Interviewer: The starting design is a nanobody, numbered sequentially along its chain, against the Ubiquitin 3 binding protein But2 C-terminal domain-containing protein of Coniochaeta sp. 2T2.1.

The target sequence: MKWQTITLTLFASGALSSPIAALSKNDIYTLRVSSKYAPEIDGKPLTLSPTGQIGVYPQSPAIQFYTVPSASGRTVELHKFPTVSNSDQVLAFVGANDLLDFSVADPDAAPPAGKTCDYKSFSLESRPGVVGRPENVVNYKGAKGGNWVAFKKGDKEGWSINWRGADAVTIARRSYMIVDVVYEPVGAEAGPVVGSS

The starting nanobody: QVQLVESGGGLVQAGGSLRLSCAASGFTGRIIATWWYRQAPGKEREWVAAIDLVINRTWYADSVKGRFTISRDNAKNTVYLQMNSLKPEDTAVYYCNVQEYITVNGSKYYWGQGTQVTVSA

How does it sit?

Designer: Every structure and binding outcome here is computed, not measured. The nanobody gathers around the target's F81, P82 and T83, using I32, A33 and W35 from CDR1, D52, V54 and I55 from CDR2, and Q99 from CDR3. Its R57 and W59 meet the target's Y66, while other CDR3 residues reach the target's L48, V84 and P192. Each variant is compared with the baseline, the best design so far.

Interviewer: What do the swaps R30G and D52S do?

Designer: In the binder, R30 grazes the target's N86, while D52 lies against F81, P82 and T83 and hydrogen-bonds to T83's side chain and backbone. The pair brings a large predicted loss, with no reliable pose. Serine may be too short for those bonds, though R30G could contribute.

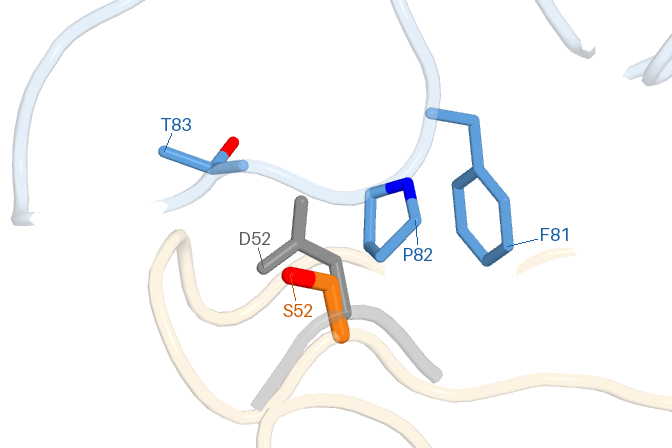
D52S overlaid on the baseline pose near the target's F81, P82 and T83, with the old side chain gray, the new orange and the target blue. Only one of the repeated predictions is pictured each time, with dashes for its possible hydrogen bonds; the text goes by what most predictions agree on, which may be fewer bonds.

Interviewer: How about V54G, I55S, R57H and Y109W?

Designer: V54 and I55 cover the target's T83, R57 meets its Y66, and Y109 in CDR3 rests on its P192. Together the swaps are predicted to be severely damaging, and the placement becomes uncertain. Stripping nonpolar cover from T83 is one possible cause.

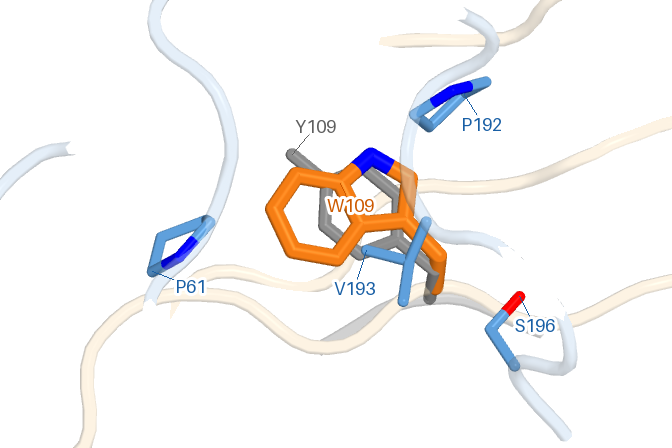
Y109W overlaid on the baseline pose near the target's P61, P192, V193 and S196.

Interviewer: And Y109F alone?

Designer: This takes the hydroxyl off the ring touching the target's P192. The predicted loss is large, and no dependable pose emerges. A polar group may matter here, although the contacts show no hydrogen bond to explain it.

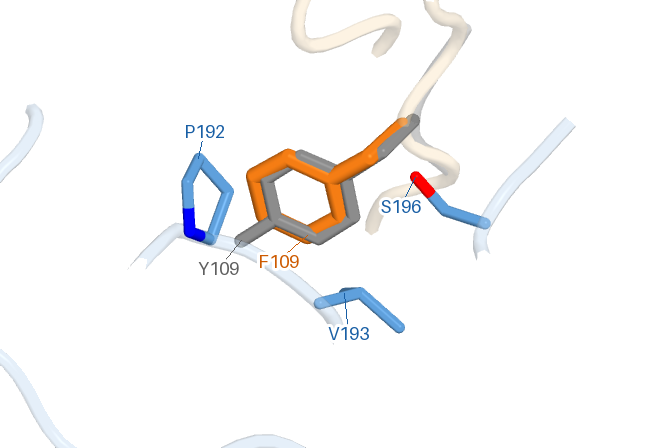
Y109F overlaid on the baseline pose near the target's P192, V193 and S196.

Interviewer: What happens with I32V and N105Y?

Designer: I32 touches the target's P82, and N105 in CDR3 its L48. This is a predicted gain and becomes the baseline. V32 keeps P82, Y105 has no stable partner, and the framework's Y37 picks up the target's A190. These contacts don't reveal which swap helps.

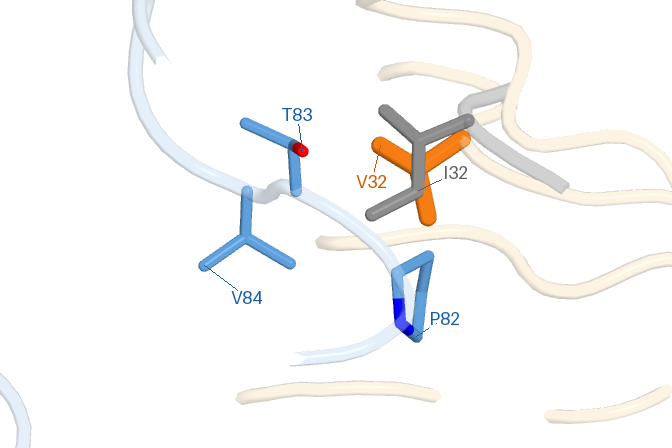
I32V beside the target's P82, T83 and V84.

Interviewer: What about R57K, W59L, T103G and S107T?

Designer: R57 leans on the target's Y66, and W59 on N26, I28, Y66 and F81. T103 and S107 in CDR3 have no steady partners. The set is predicted to be advantageous and is carried forward. K57 and L59 keep those contacts, G103 stays free, and T107 brushes the target's P61.

The pose also shifts: the binder's R30 bonds to the target's V84 backbone, W47 meets I28, and A50 meets F81. The smaller leucine might permit closer seating, but no swap is isolated.

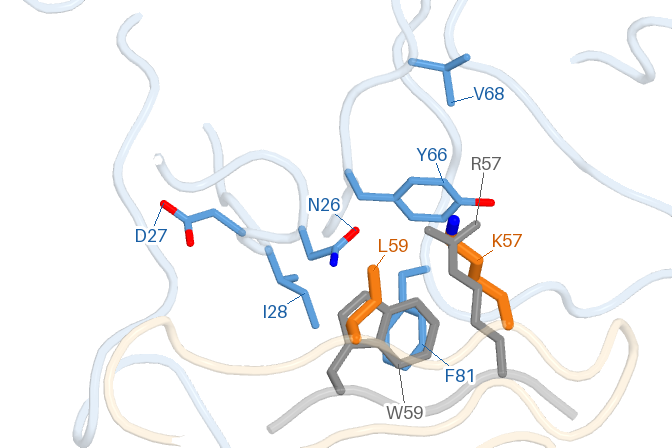
W59L and R57K near the target's N26, I28, Y66 and F81.

Interviewer: Suppose D52S, V54Y, V104I and Y105W come together.

Designer: D52 bonds to the target's T83, and V54 touches T83 and N86. The binder's V104 now meets the target's P50, and Y105 its L48, P50, G52 and V84. A large predicted loss follows, without a credible pose. Lost D52 bonds or crowding by larger side chains could be responsible.

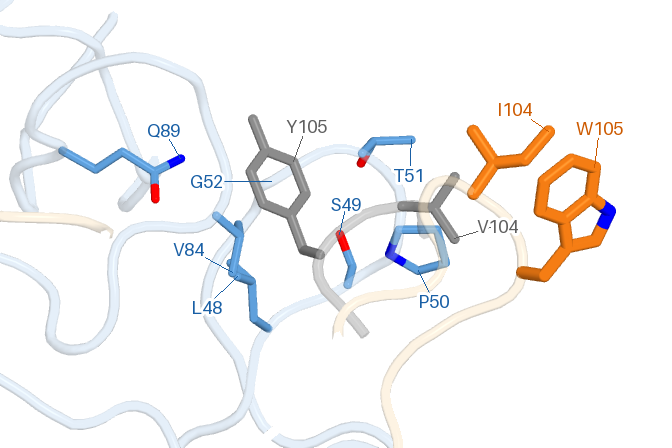
Y105W and V104I overlaid on the baseline pose near the target's L48, P50, G52 and V84.

Interviewer: And I51F, L59Q, Q99I and Y109W?

Designer: I51 in CDR2 skims the target's F81, L59 sits against N26, I28, Y66 and F81, Q99 meets P82, and Y109 meets P192. The combination is predicted to be heavily damaging, leaving the pose unresolved. Polar glutamine may suit L59's largely hydrophobic patch poorly, but the other swaps are suspects too.

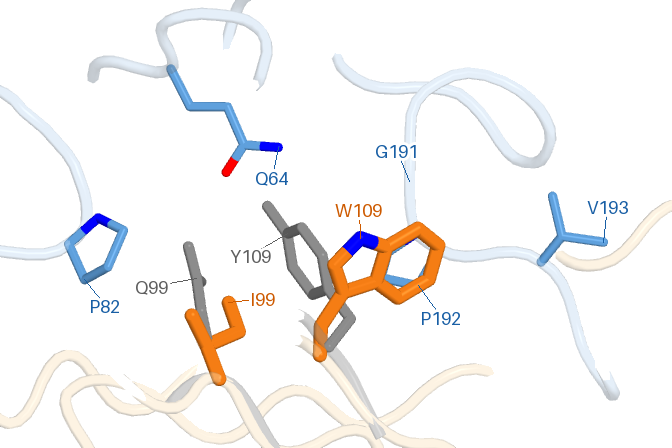
Y109W and Q99I overlaid on the baseline pose near the target's Q64, P82 and P192.

Interviewer: What does D52R do by itself?

Designer: D52 nestles against the target's F81, P82 and T83, bonding to the last. Arginine causes a large predicted loss, and the nanobody finds no convincing position. A long, positive side chain probably cannot fit there or replace aspartate as a hydrogen-bond acceptor.

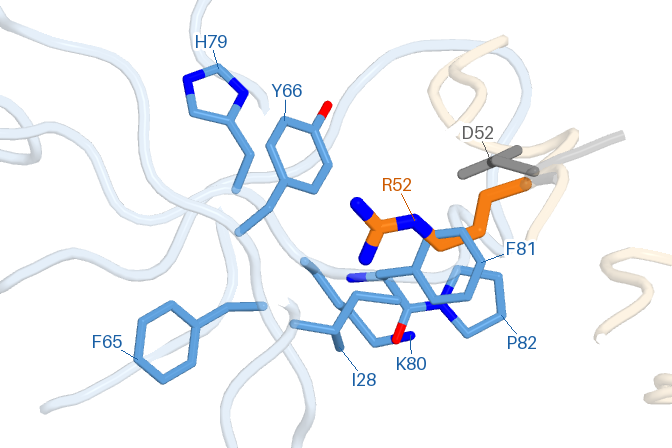
D52R overlaid on the baseline pose near the target's Y66, K80, F81 and P82.

Interviewer: How does Y101A fare?

Designer: Y101 in CDR3 lies on the target's V84. Trimming it yields a predicted gain and a new baseline. A101 only grazes V84, while Y105 gains the target's V104. The binder's W47 loses a bond to the target's V186 backbone, and its own V104 leaves P50. Less bulk may let CDR3 settle better around Y105.

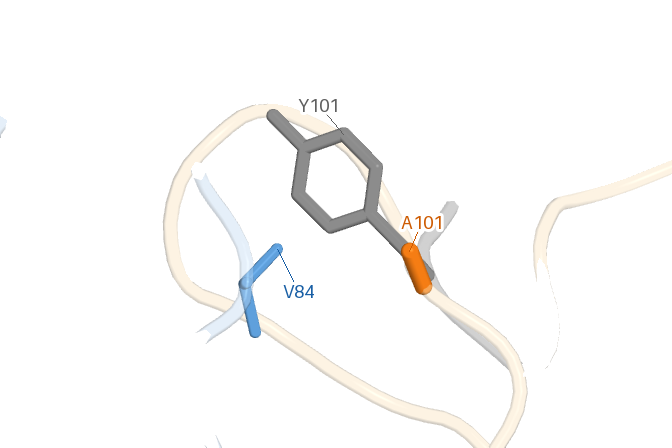
Y101A beside the target's V84.

Interviewer: What of V54T with Y109N?

Designer: V54 contacts the target's T83 and N86, and Y109 its G191 and P192. The pair is predicted to be tolerated, with no clear change, so the baseline stays. T54 keeps its contacts and adds a bond to T83's backbone, N109 just reaches V193 and V194, and the binder's R30 loses a bond to N86. These effects may cancel.

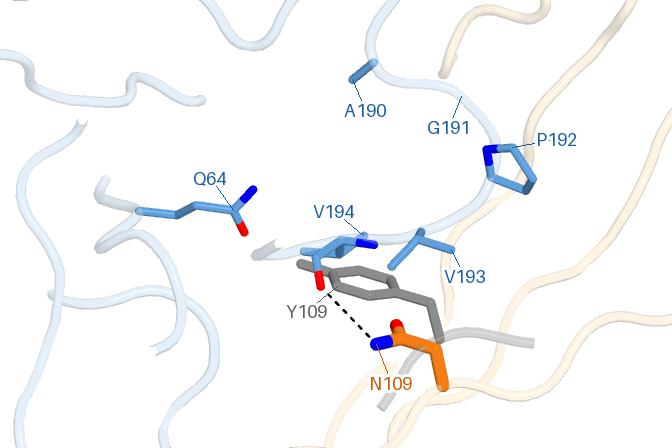
Y109N near the target's G191, P192, V193 and V194.

Interviewer: And Y105P?

Designer: Y105 spreads across the target's L48, P50, T51, G52 and V104, and its backbone bonds to K80. Proline is predicted to be severely damaging. It merely brushes the target's P61, the pose shifts, R30 loses its bonds to V84 and N86, and A50 leaves F81. Proline lacks a broad ring face and constrains the backbone, either of which could dislodge the loop.

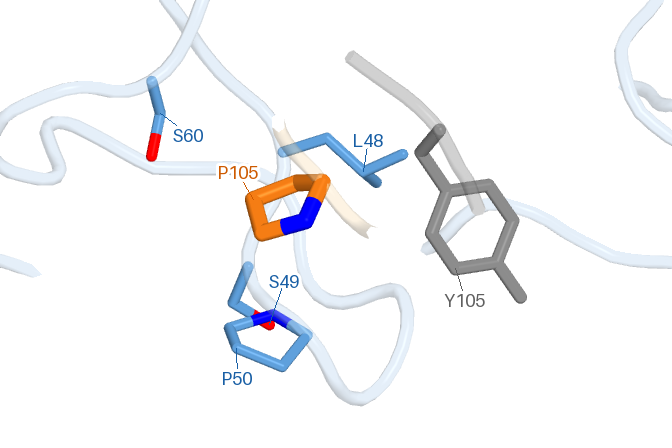
Y105P near the target's L48, S49, P50 and S60, with the old binder overlaid on the new pose.

Interviewer: What about D52N and Y105N?

Designer: D52 holds the target's F81 to T83 stretch, and Y105 the patch around L48 and P50. Here the predicted loss is large. N52 retains F81 and a bond to T83, but loses P82 and the bond to T83's backbone. N105 touches L48 and bonds to the S49 and P50 backbones. Those new bonds apparently cannot offset what the two sites give up.

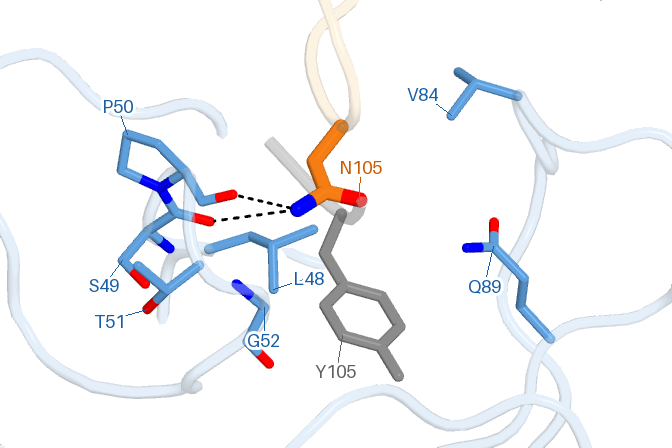
Y105N near the target's L48, S49, P50, T51 and G52.

Interviewer: How do A33T and Y105S fare?

Designer: A33 sits against the target's F81 and P82, and Y105 covers the L48 patch. Again there is a large predicted loss, with no trustworthy pose. Threonine may crowd a tight spot, serine may leave the patch bare, or both.

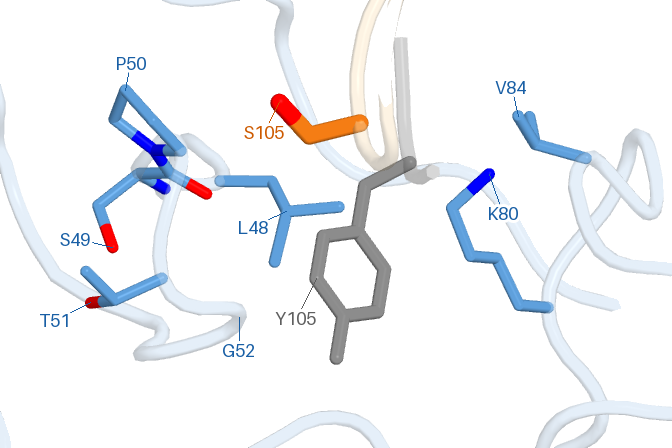
Y105S near the target's L48, P50, T51, G52 and K80.

Interviewer: Consider I31P, V104E and Y109N.

Designer: I31 in CDR1 has no steady partner. The binder's V104 skims the target's V84, S85 and Q89, and Y109 rests on G191 and P192. The trio is predicted to be advantageous and becomes the baseline. P31 stays free, E104 skims the same residues, and N109 keeps P192.

Elsewhere, the binder's Y60 forms a backbone bond with the target's D27, while D62 bonds to N26 and no longer sits near the like-charged D27. Less repulsion may help, though no single swap can take the credit.

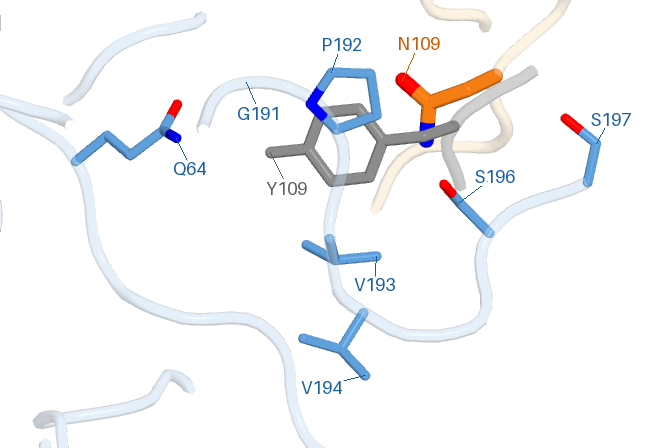
Y109N near the target's Q64, G191, P192 and V193.

Interviewer: What does G103R do?

Designer: G103 lightly touches the target's V84. The swap gives a predicted loss. Arginine finds no lasting partner, and the binder's E44 moves away from the target's like-charged E189, so the contacts explain little. The loop may prefer a small or flexible residue.

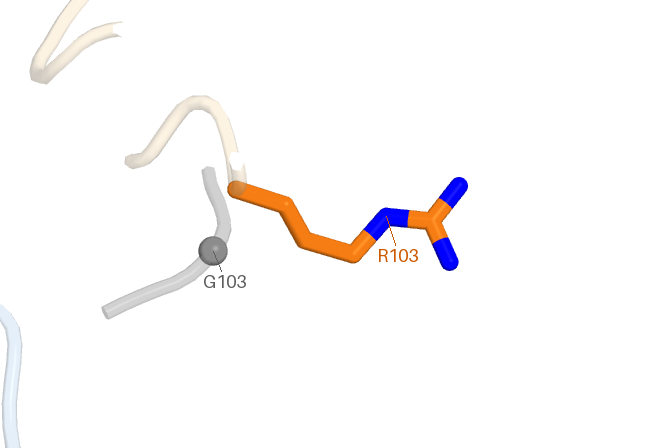
G103R, with no target residue close enough to be drawn.

Interviewer: And Y105F?

Designer: Y105 lies across the target's L48, P50, T51, G52 and V104. Phenylalanine is predicted to be tolerated, about level with the baseline, which stays. It keeps all those contacts, suggesting that the ring matters more than the hydroxyl.

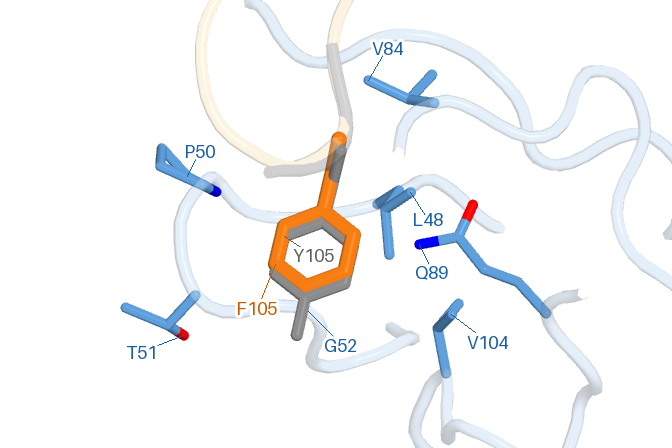
Y105F near the target's L48, P50, T51, G52 and V104.

Interviewer: How about R30L, V54P and N109I?

Designer: R30 bonds to the target's V84 and S85 backbones, V54 touches T83 and N86, and N109 meets P192. The result is a large predicted loss. L30 and I109 have no stable contacts, and P54 only skims T83 and S85. The binder's L59 and Y60 also let go of the target's D27. D52 gains P82, D62 bonds to S24, and E44 leaves E189, but these apparently cannot compensate for loosening several sites.

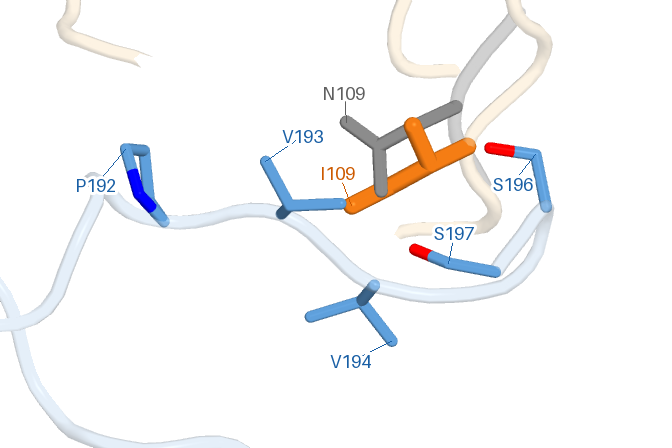
N109I near the target's P192, V193 and V194.

Interviewer: What happens with D52N, L59W and A101L?

Designer: D52 touches the target's F81 and bonds to T83, L59 meets D27, I28, Y66 and F81, and A101 grazes V84. These swaps are predicted to be strongly damaging, and no pose is well supported. Weaker bonding to T83 or restored bulk at 59 and 101 could explain it.

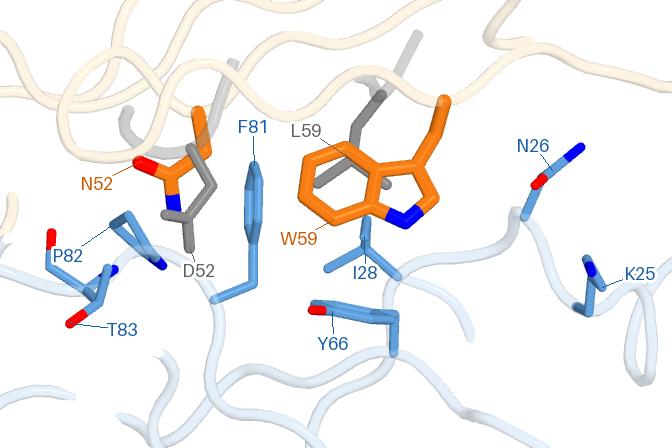
L59W and D52N overlaid near the target's N26, I28, Y66, F81 and T83.

Interviewer: Which design comes out best overall?

Designer: The baseline carrying I31P, I32V, R57K, W59L, Y101A, T103G, V104E, N105Y, S107T and Y109N. It shows a large predicted gain over the start, with a confidently modelled interface.

Its sequence: QVQLVESGGGLVQAGGSLRLSCAASGFTGRPVATWWYRQAPGKEREWVAAIDLVINKTLYADSVKGRFTISRDNAKNTVYLQMNSLKPEDTAVYYCNVQEAIGEYGTKNYWGQGTQVTVSA

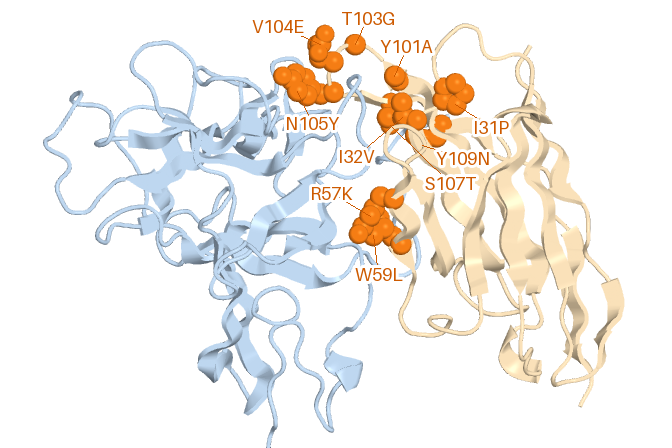
The whole final complex, with the target pale blue, the binder pale orange and side chains that differ from the start as orange spheres.

Interviewer: What does this target want from a binder?

Designer: The predictions favor a close fit around the target's F81, P82 and T83, with compact binder residues at 32, 33 and 50 and aspartate at 52 bonding to T83. They favor tyrosine or phenylalanine at 105 over the target's L48 and P50, and small residues at 101 and 103. The best design also has R30 bonding to the target's V84 and S85 backbones, L59 on the I28, Y66 and F81 patch, K65 in a salt bridge with D27, and Y37, N97, N109 and W111 around P192.

They argue against arginine at 52 or 103, proline at 105 and phenylalanine at 109, each unfavorable alone. More tentatively, since most such swaps come in groups, they discourage any replacement of D52, small polar residues at 105 and purely hydrophobic residues at 109.